Designing a minibinder for a Pelagibius ASCH domain

A helical phenylalanine, with acidic residues close by, marks the place where a small binder's first residues meet its target, an ASCH domain-containing protein from Pelagibius. Every structure here is computed, and every effect on binding is inferred from those models rather than measured.

Target sequence: MSEAAEVAAYRVRMKADLGLEADTVVEAFRFGDSPDLADQLVELVVSGPKRATVGWIADAELDGEVLAEVGDHFIVLDGAGRPRCTIRVTETRRGSLLSADEAFAWDEGEGDRTLAWWLDGHREFFARRSVEIGLPFDEAESELLFERFEVVHRAG

Starting binder: MWKKQVSRSAEEELDDPAQVKAFRSFIASKLIRGSPPEKRKVLRELVKDLGDPKLSAEEKKEKKKKAAKLMTPLQKRQLANHYPKLAEKFLEDV

Computed backbone of the complex, before any changes:
């Protein structure tokens, strides 16, 4: 079964298991900018403490993504594109990178879960994205979408 | 860390009825968030009409054109990102 077919089958199954209507829109995504990073980050969600994420709004809009809102469900994929779990967005906030706080870094659950580690990692990540998409990133001004979520279904 | 939504372009044939229904639901429930509140009801009704078997092909063509005219460039990009083949067909006459 292809990865696309696995995602399609999982989408049907997760809706049934969660009591969602068949026409509920549930999009899929992966974390990070590489398959290895996607594997690492989804494992933190499934088996570890990761319950938050952040994205650059201008980057998402250039890619044609529809920004998450509270109550949205998403299927989280591993680096190979296979479904691992479903999350439901519980909070969203817009703000700059520098608006991040210790509680959010803890809830994102990456590295040592400190704000300092969080800032260093995201500065590096958004610098790479800035080069890749040709938009300047300004840690004080560029608008990010901070999301918190709960895990509501597991594929395996 | 960065969340990247995955396109549906690798998944399905354009003539799959379930994909066409999913496409209309995407417009009516997700895409519509980028419309001003006063235009959302109009866009939702136009998209609902595209699925109505009682409408003629000519009526649906006119409603498709009206719906596309209500979309912003960002919304058209969002449509193409999430449903590349269906979006291409949907927008080809606009």
């Amino acid at each position: 079964m292809s990865e696309a077919a696995e995602v399609a089958a999982y989408r049907v199954r997760m809706k049934a298991d969660l009591g969602l209507e068949a026409d509920t829109v549930v999009e899929a995504f992966r974390f990070g900018d590489s398959p290895d990073l996607a594997d690492q980050l989804v494992e933190l969600v499934v088996s570890g403490p990761k319950r938050a994420t952040v994205g650059w709004i201008a980057d998402a809009e250039l890619d044609g993504e529809v920004l998450a809102e509270v109550g949205d469900h998403f299927i989280v994929l591993d680096g190979a594109g296979r479904p691992r779990c479903t999350i439901r967005v519980t909070e969203t906030r817009r703000g700059s990178l520098l608006s991040a706080d210790e509680a959010f870094a803890w809830d994102e659950g990456e590295g040592d879960r400190t704000l300092a580690w969080w800032l260093d990692g995201h500065r590096e990540f958004f610098a790479r994205r800035s080069v890749e998409i040709g938009l300047p990133f300004d840690e004080a001004e560029s608008e990010l979408l901070f999301e918190r979520f709960e895990v509501v279904h597991r594929a395996g | 860390m960065w969340k990247k939504q995955v396109s549906r372009s690798a998944e399905e044939e354009l003539d799959d009825p379930a994909q066409v229904k999913a496409f209309r639901s995407f417009i009516a429930s997700k895409l519509i968030r980028g419309s001003p509140p006063e235009k959302r009801k109009v866009l939702r009704e136009l998209v609902k009409d595209l699925g109505d078997p009682k409408l003629s092909a000519e009526e649906k063509k006119e409603k498709k054109k009206k719906a596309a005219k209500l979309m912003t460039p960002l919304q058209k990009r969002q449509l193409a990102n999430h449903y590349p083949k269906l979006a291409e067909k949907f927008l080809e006459d606009v």

Each variant is built on the template, the best design so far, and is compared with it. Substitutions always refer to the binder.

1. What does A10L do in the first helix, where the alanine has no lasting contact with the target? Prediction: It is expected to hurt badly, and no reliable binding pose emerges. Since the alanine has no contact to lose, the contacts do not explain this.

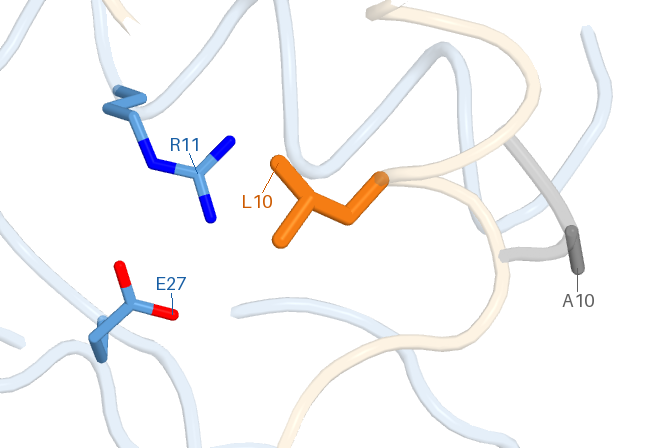
A10L overlaid on the template's pose, with the old side chain gray, the new one orange, and target R11 and E27 blue. Only one of the repeated predictions is pictured each time, with dashes for its possible hydrogen bonds; the text counts only contacts that most of the models share.

2. Binder R33, in the second helix, rests against target E69 and forms salt bridges with E69 and D72. What follows from R33I? Prediction: The substitution is predicted to be very harmful, leaving the binder's placement uncertain. A short hydrocarbon is probably a poor partner for two carboxylates.

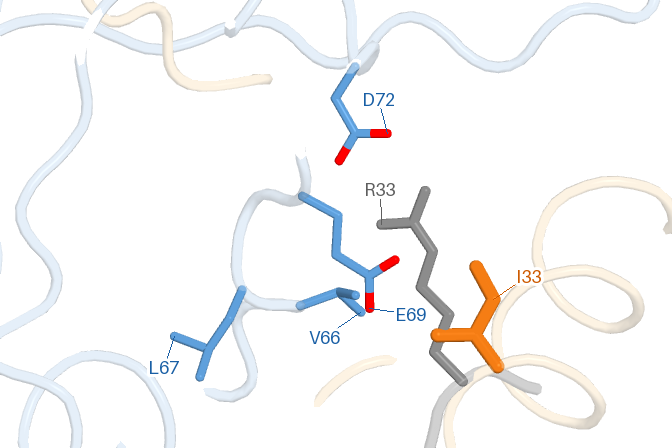
R33I overlaid on the template's pose, with target V66, L67, E69 and D72.

3. Binder M1 nestles against target L41, H122 and F125, while its backbone hydrogen-bonds to T53, E108, E110 and H122. How does M1R fare at this tip of the chain? Prediction: On this template it is expected to hurt greatly. The model settles on no dependable pose, so the cause is unclear.

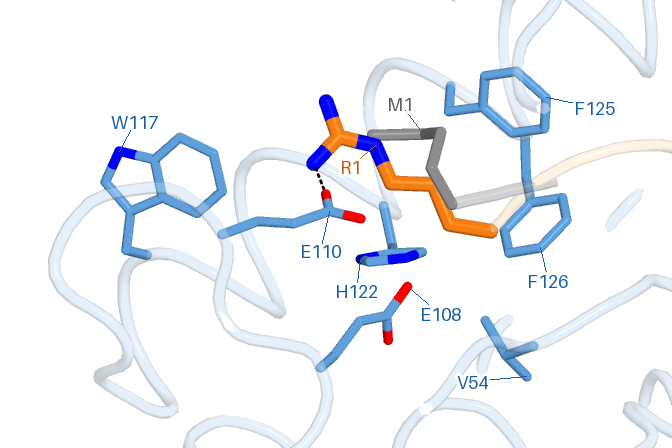
M1R among target E108, E110, W117, H122 and F125.

4. What if M1I, Q5A, A10G and H82Q come together? Besides the methionine and alanine already met, these replace strand residue Q5, which touches target F29, E65 and F74, and fifth-helix H82, which hydrogen-bonds to target E27 and the G64 backbone. Prediction: The set is predicted to be highly harmful, with no convincing complex. Lost contacts or a helix loosened by glycine could contribute, but no substitution can be singled out.

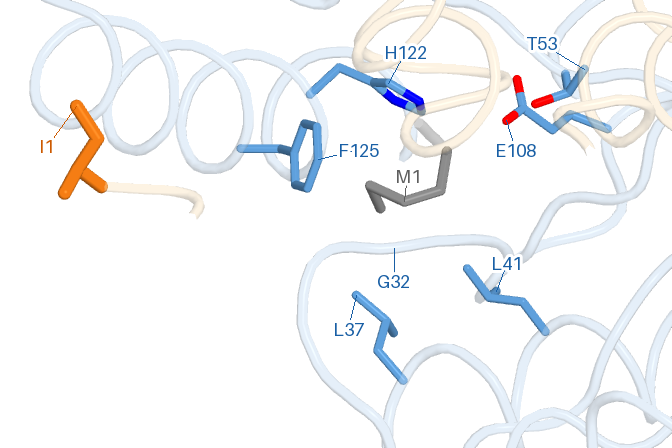
M1I overlaid on the template's pose, with target L41, T53, H122 and F125.

5. Binder R8, in the first helix, pairs with target E27 but also lies near the like charge of target R11. What does R8W bring? Prediction: Tryptophan is expected to hurt severely, and the pose becomes unreliable. The lost salt bridge or the ring's bulk may be responsible.

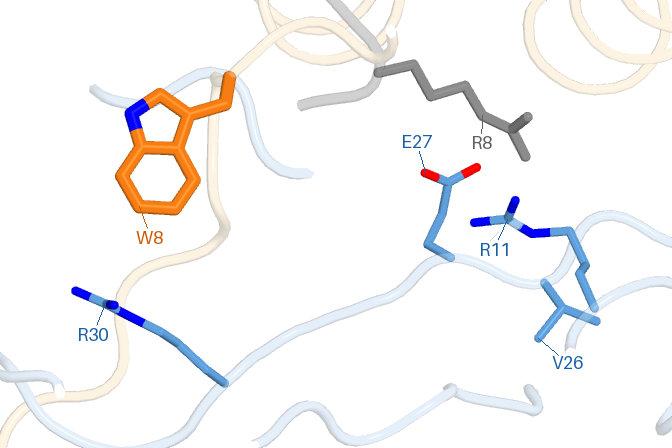
R8W overlaid on the template's pose, with target R11, V26, E27 and R30.

6. And R8E, which reverses the charge between target R11 and E27? Prediction: This too is predicted to be very harmful, with no trustworthy pose. Glutamate might attract R11 but would repel E27. Both replacements remove the bridge to E27, which suggests that it matters in this template.

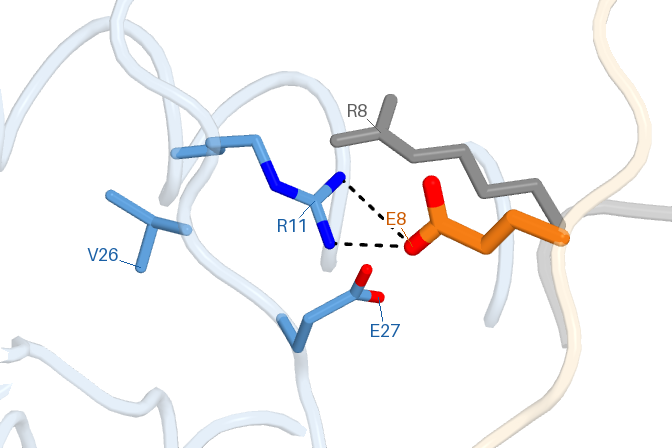
R8E beside target R11, V26 and E27.

7. Binder K3, on the strand, lies against target F29 and F74 and forms a salt bridge with E147. What happens with K3L? Prediction: It is expected to hurt a great deal, and the binder finds no definite position. Lysine probably suits this spot because it offers both a hydrocarbon stem for the rings and a charged tip for the acid, whereas leucine offers only hydrocarbon.

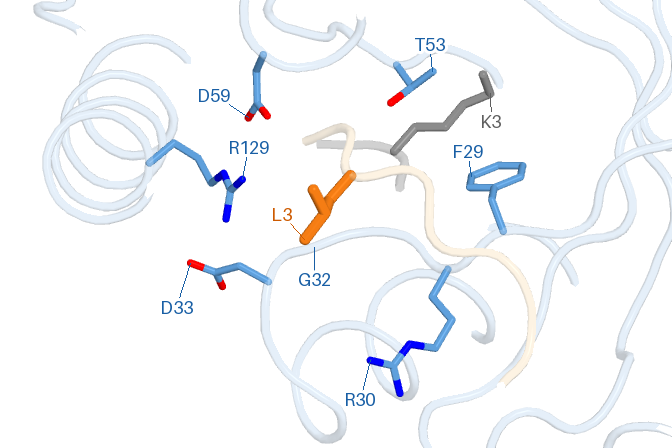
K3L with target F29, R30, G32, D33 and T53.

8. Binder H82 leans on target E27 and hydrogen-bonds to it and to the G64 backbone. How does the larger ring of H82W compare? Prediction: The exchange is predicted to be strongly harmful, and the complex is poorly defined. Tryptophan may be unable to reproduce histidine's compact hydrogen-bonding geometry.

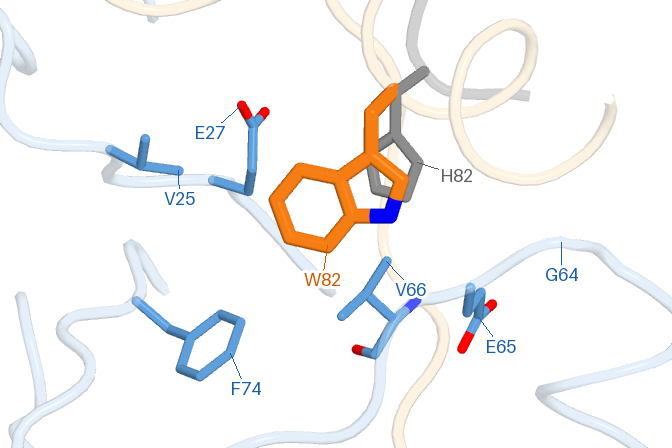
H82W near target E27, G64, E65 and V66.

9. What about R33H, which puts a polar ring where arginine bridges to target E69 and D72? Prediction: Histidine is expected to hurt sharply, again without a credible pose. It is shorter and mostly neutral, so, taken with isoleucine, it points to a need for reach and positive charge.

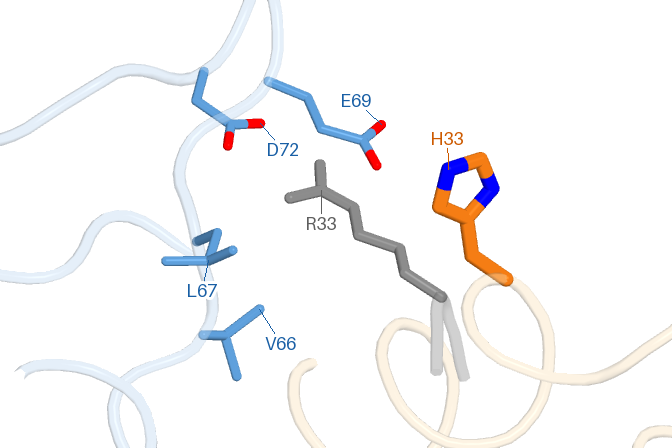
R33H overlaid on the template's pose, with target V66, L67, E69 and D72.

10. Binder A22, in the second helix, makes no consistent contact with the target. What comes of A22E? Prediction: It is predicted to be helpful, and this variant becomes the template. The glutamate forms a salt bridge with target K15, and binder S25 now hydrogen-bonds to the backbone of target D23. These gains apparently outweigh the contacts lost between binder K3 and target F74 and between binder R77 and target E61.

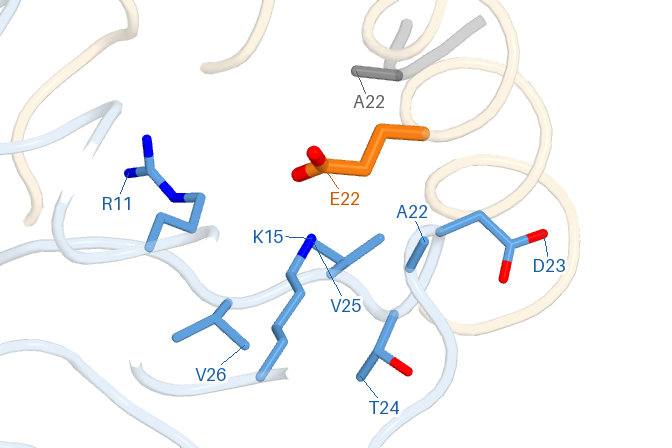
A22E with target R11, K15, D23 and V25.

11. How do Q5L, E12L, E22P and R33N act together? In the template, Q5 touches target E65 and F74 and hydrogen-bonds to the V66 backbone. Binder E12 pairs with target R11, E22 with target K15, and R33 with target E69 and D72. Prediction: The combination is expected to hurt heavily, and no clear pose survives. Removing these salt bridges while putting proline in a helix is a plausible cause, though the shares of blame are unknown.

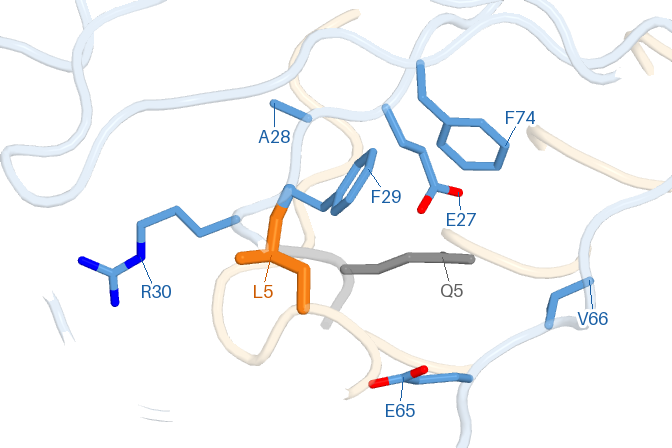
Q5L amid target F29, E65, V66 and F74.

12. Binder S35 sits in a loop with no regular target partner. Does S35L change anything? Prediction: It is predicted to be harmless, with no real gain, so the template stays. Binder E12 picks up a contact with target A4, but the leucine itself remains out of touch with the target, which probably explains the indifference.

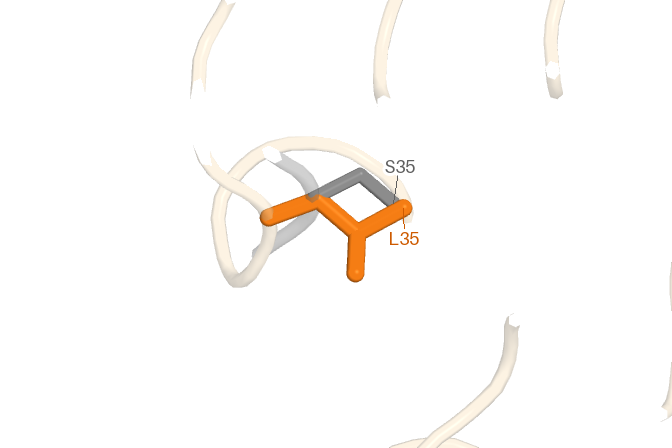
S35L, with no target residue near enough to draw.

13. Suppose M1R and S35L are joined by S29T and L86E: what then? The methionine lies against target L41, H122 and F125, second-helix S29 only grazes target V25, and neither S35 nor sixth-helix L86 has a steady partner. Prediction: Together they are expected to help, and all four pass into the template. Binder R1 keeps the contacts with target L41 and F125 and the backbone hydrogen bonds, and adds a salt bridge to target E110. The other three gain no contacts, although binder K3 regains target F74, and binder E11 engages target A4 and R11. The bridge to E110 is a tempting explanation, but M1R alone is predicted to be very harmful on the starting design, so any benefit seems to depend on E22 or the accompanying substitutions.

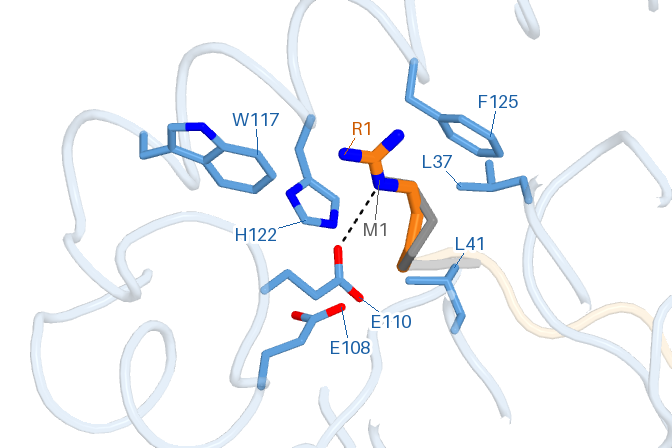
M1R with target L41, E108, E110, H122 and F125.

14. Where do R1M, E22S, L43I and H82R lead? Binder R1 and E22 bridge to target E110 and K15 respectively, third-helix L43 has no stable target contact, and H82 now lies against target E65 and V66. Prediction: This variant is predicted to be very harmful. Methionine still touches target L41 and F125, but both salt bridges vanish, serine merely brushes target V25, and binder R82 sits near the positive target R11. Poorer charge matching is a likely reason, though no single change is isolated.

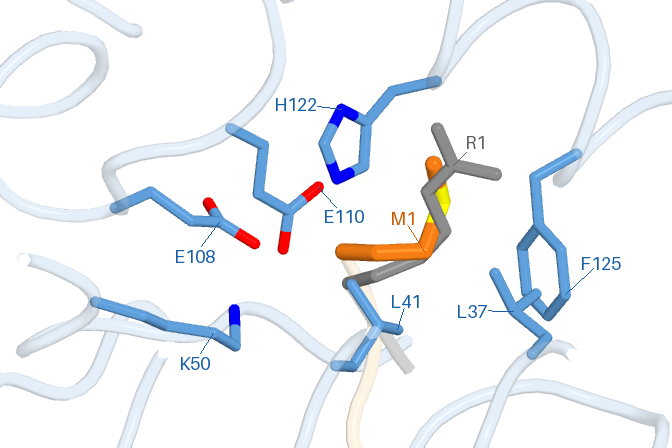
R1M with target L41, K50, E108, E110 and F125.

15. What is the effect of K4R, E11Q, K30M and R33T? Strand residue K4 forms salt bridges with target D63 and E65, first-helix E11 with target R11, second-helix K30 with target D72, and R33 with target E69 and D72. Prediction: The group is expected to hurt greatly, leaving no well-defined complex. Three of the substitutions remove a paired charge, which may be the cause. K4R cannot be judged separately.

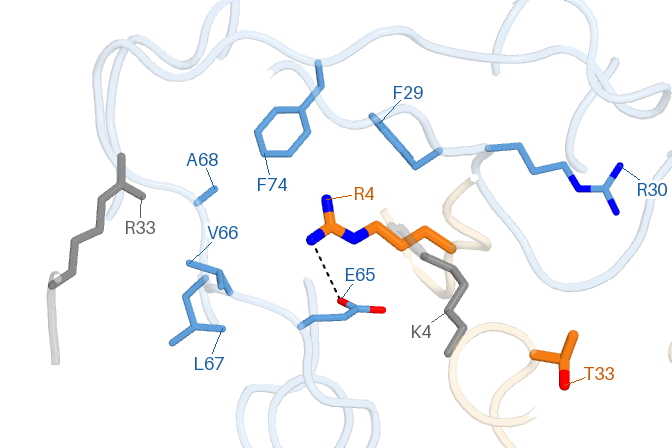
K4R and R33T with target R30, E65, V66 and L67.

16. How does the binder respond to W2I, V6W, E22I and K30Y? On either side of the strand, W2 contacts target D33, F125 and R129, and V6 fits against target A28, F29 and L77. Binder E22 and K30 pair with target K15 and D72 respectively. Prediction: These changes are predicted to be severely harmful, and the binder cannot be placed with confidence. Reshaped packing and lost salt bridges could both play a part.

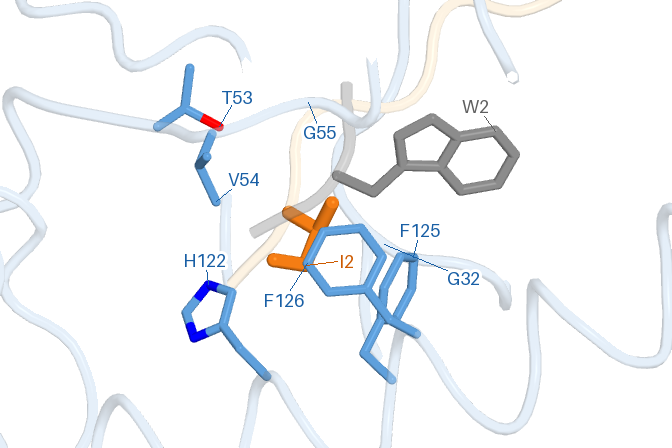
W2I near target G32, T53, G55, H122 and F125.

The best design is variant 13, which carries M1R, A22E, S29T, S35L and L86E. It is predicted to bind far better than the starting design, with a confidently modelled interface.

Final binder: RWKKQVSRSAEEELDDPAQVKEFRSFIATKLIRGLPPEKRKVLRELVKDLGDPKLSAEEKKEKKKKAAKLMTPLQKRQLANHYPKEAEKFLEDV

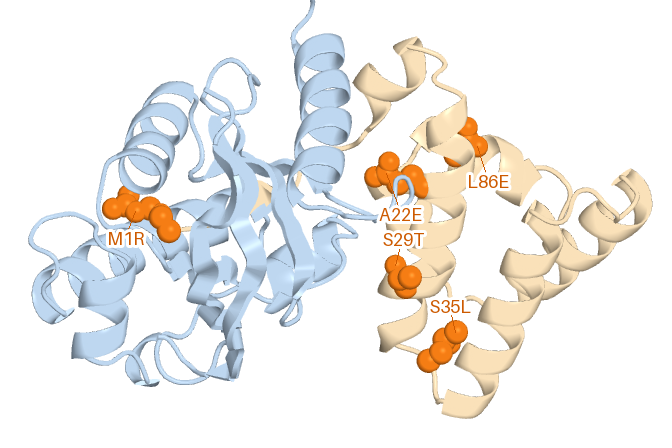
The whole final complex, with the target pale blue, the binder pale orange and the side chains that differ from the start as orange spheres.

What, then, does this target want? The predictions favor an extended binder N-terminus whose residues 2, 4 and 6 pair backbone to backbone with target G32, R30 and A28. Position 1 takes a long side chain against target L41 and F125, with arginine favored only in the company of other substitutions. The best design also keeps an aromatic W2, a polar Q5 and a small hydrophobic V6, although these are varied only in groups.

Around that segment, the predictions favor matched charges: binder K3 for target E147, R33 for target E69 and D72, and E22 for target K15, supported by the bridges from binder K4, E11 and K30. They also favor keeping arginine at 8, alanine at 10 and histidine at 82. The changes to avoid are trading a paired charge for a neutral side chain, reversing the charge at 8, and adding bulk at 10 or 82.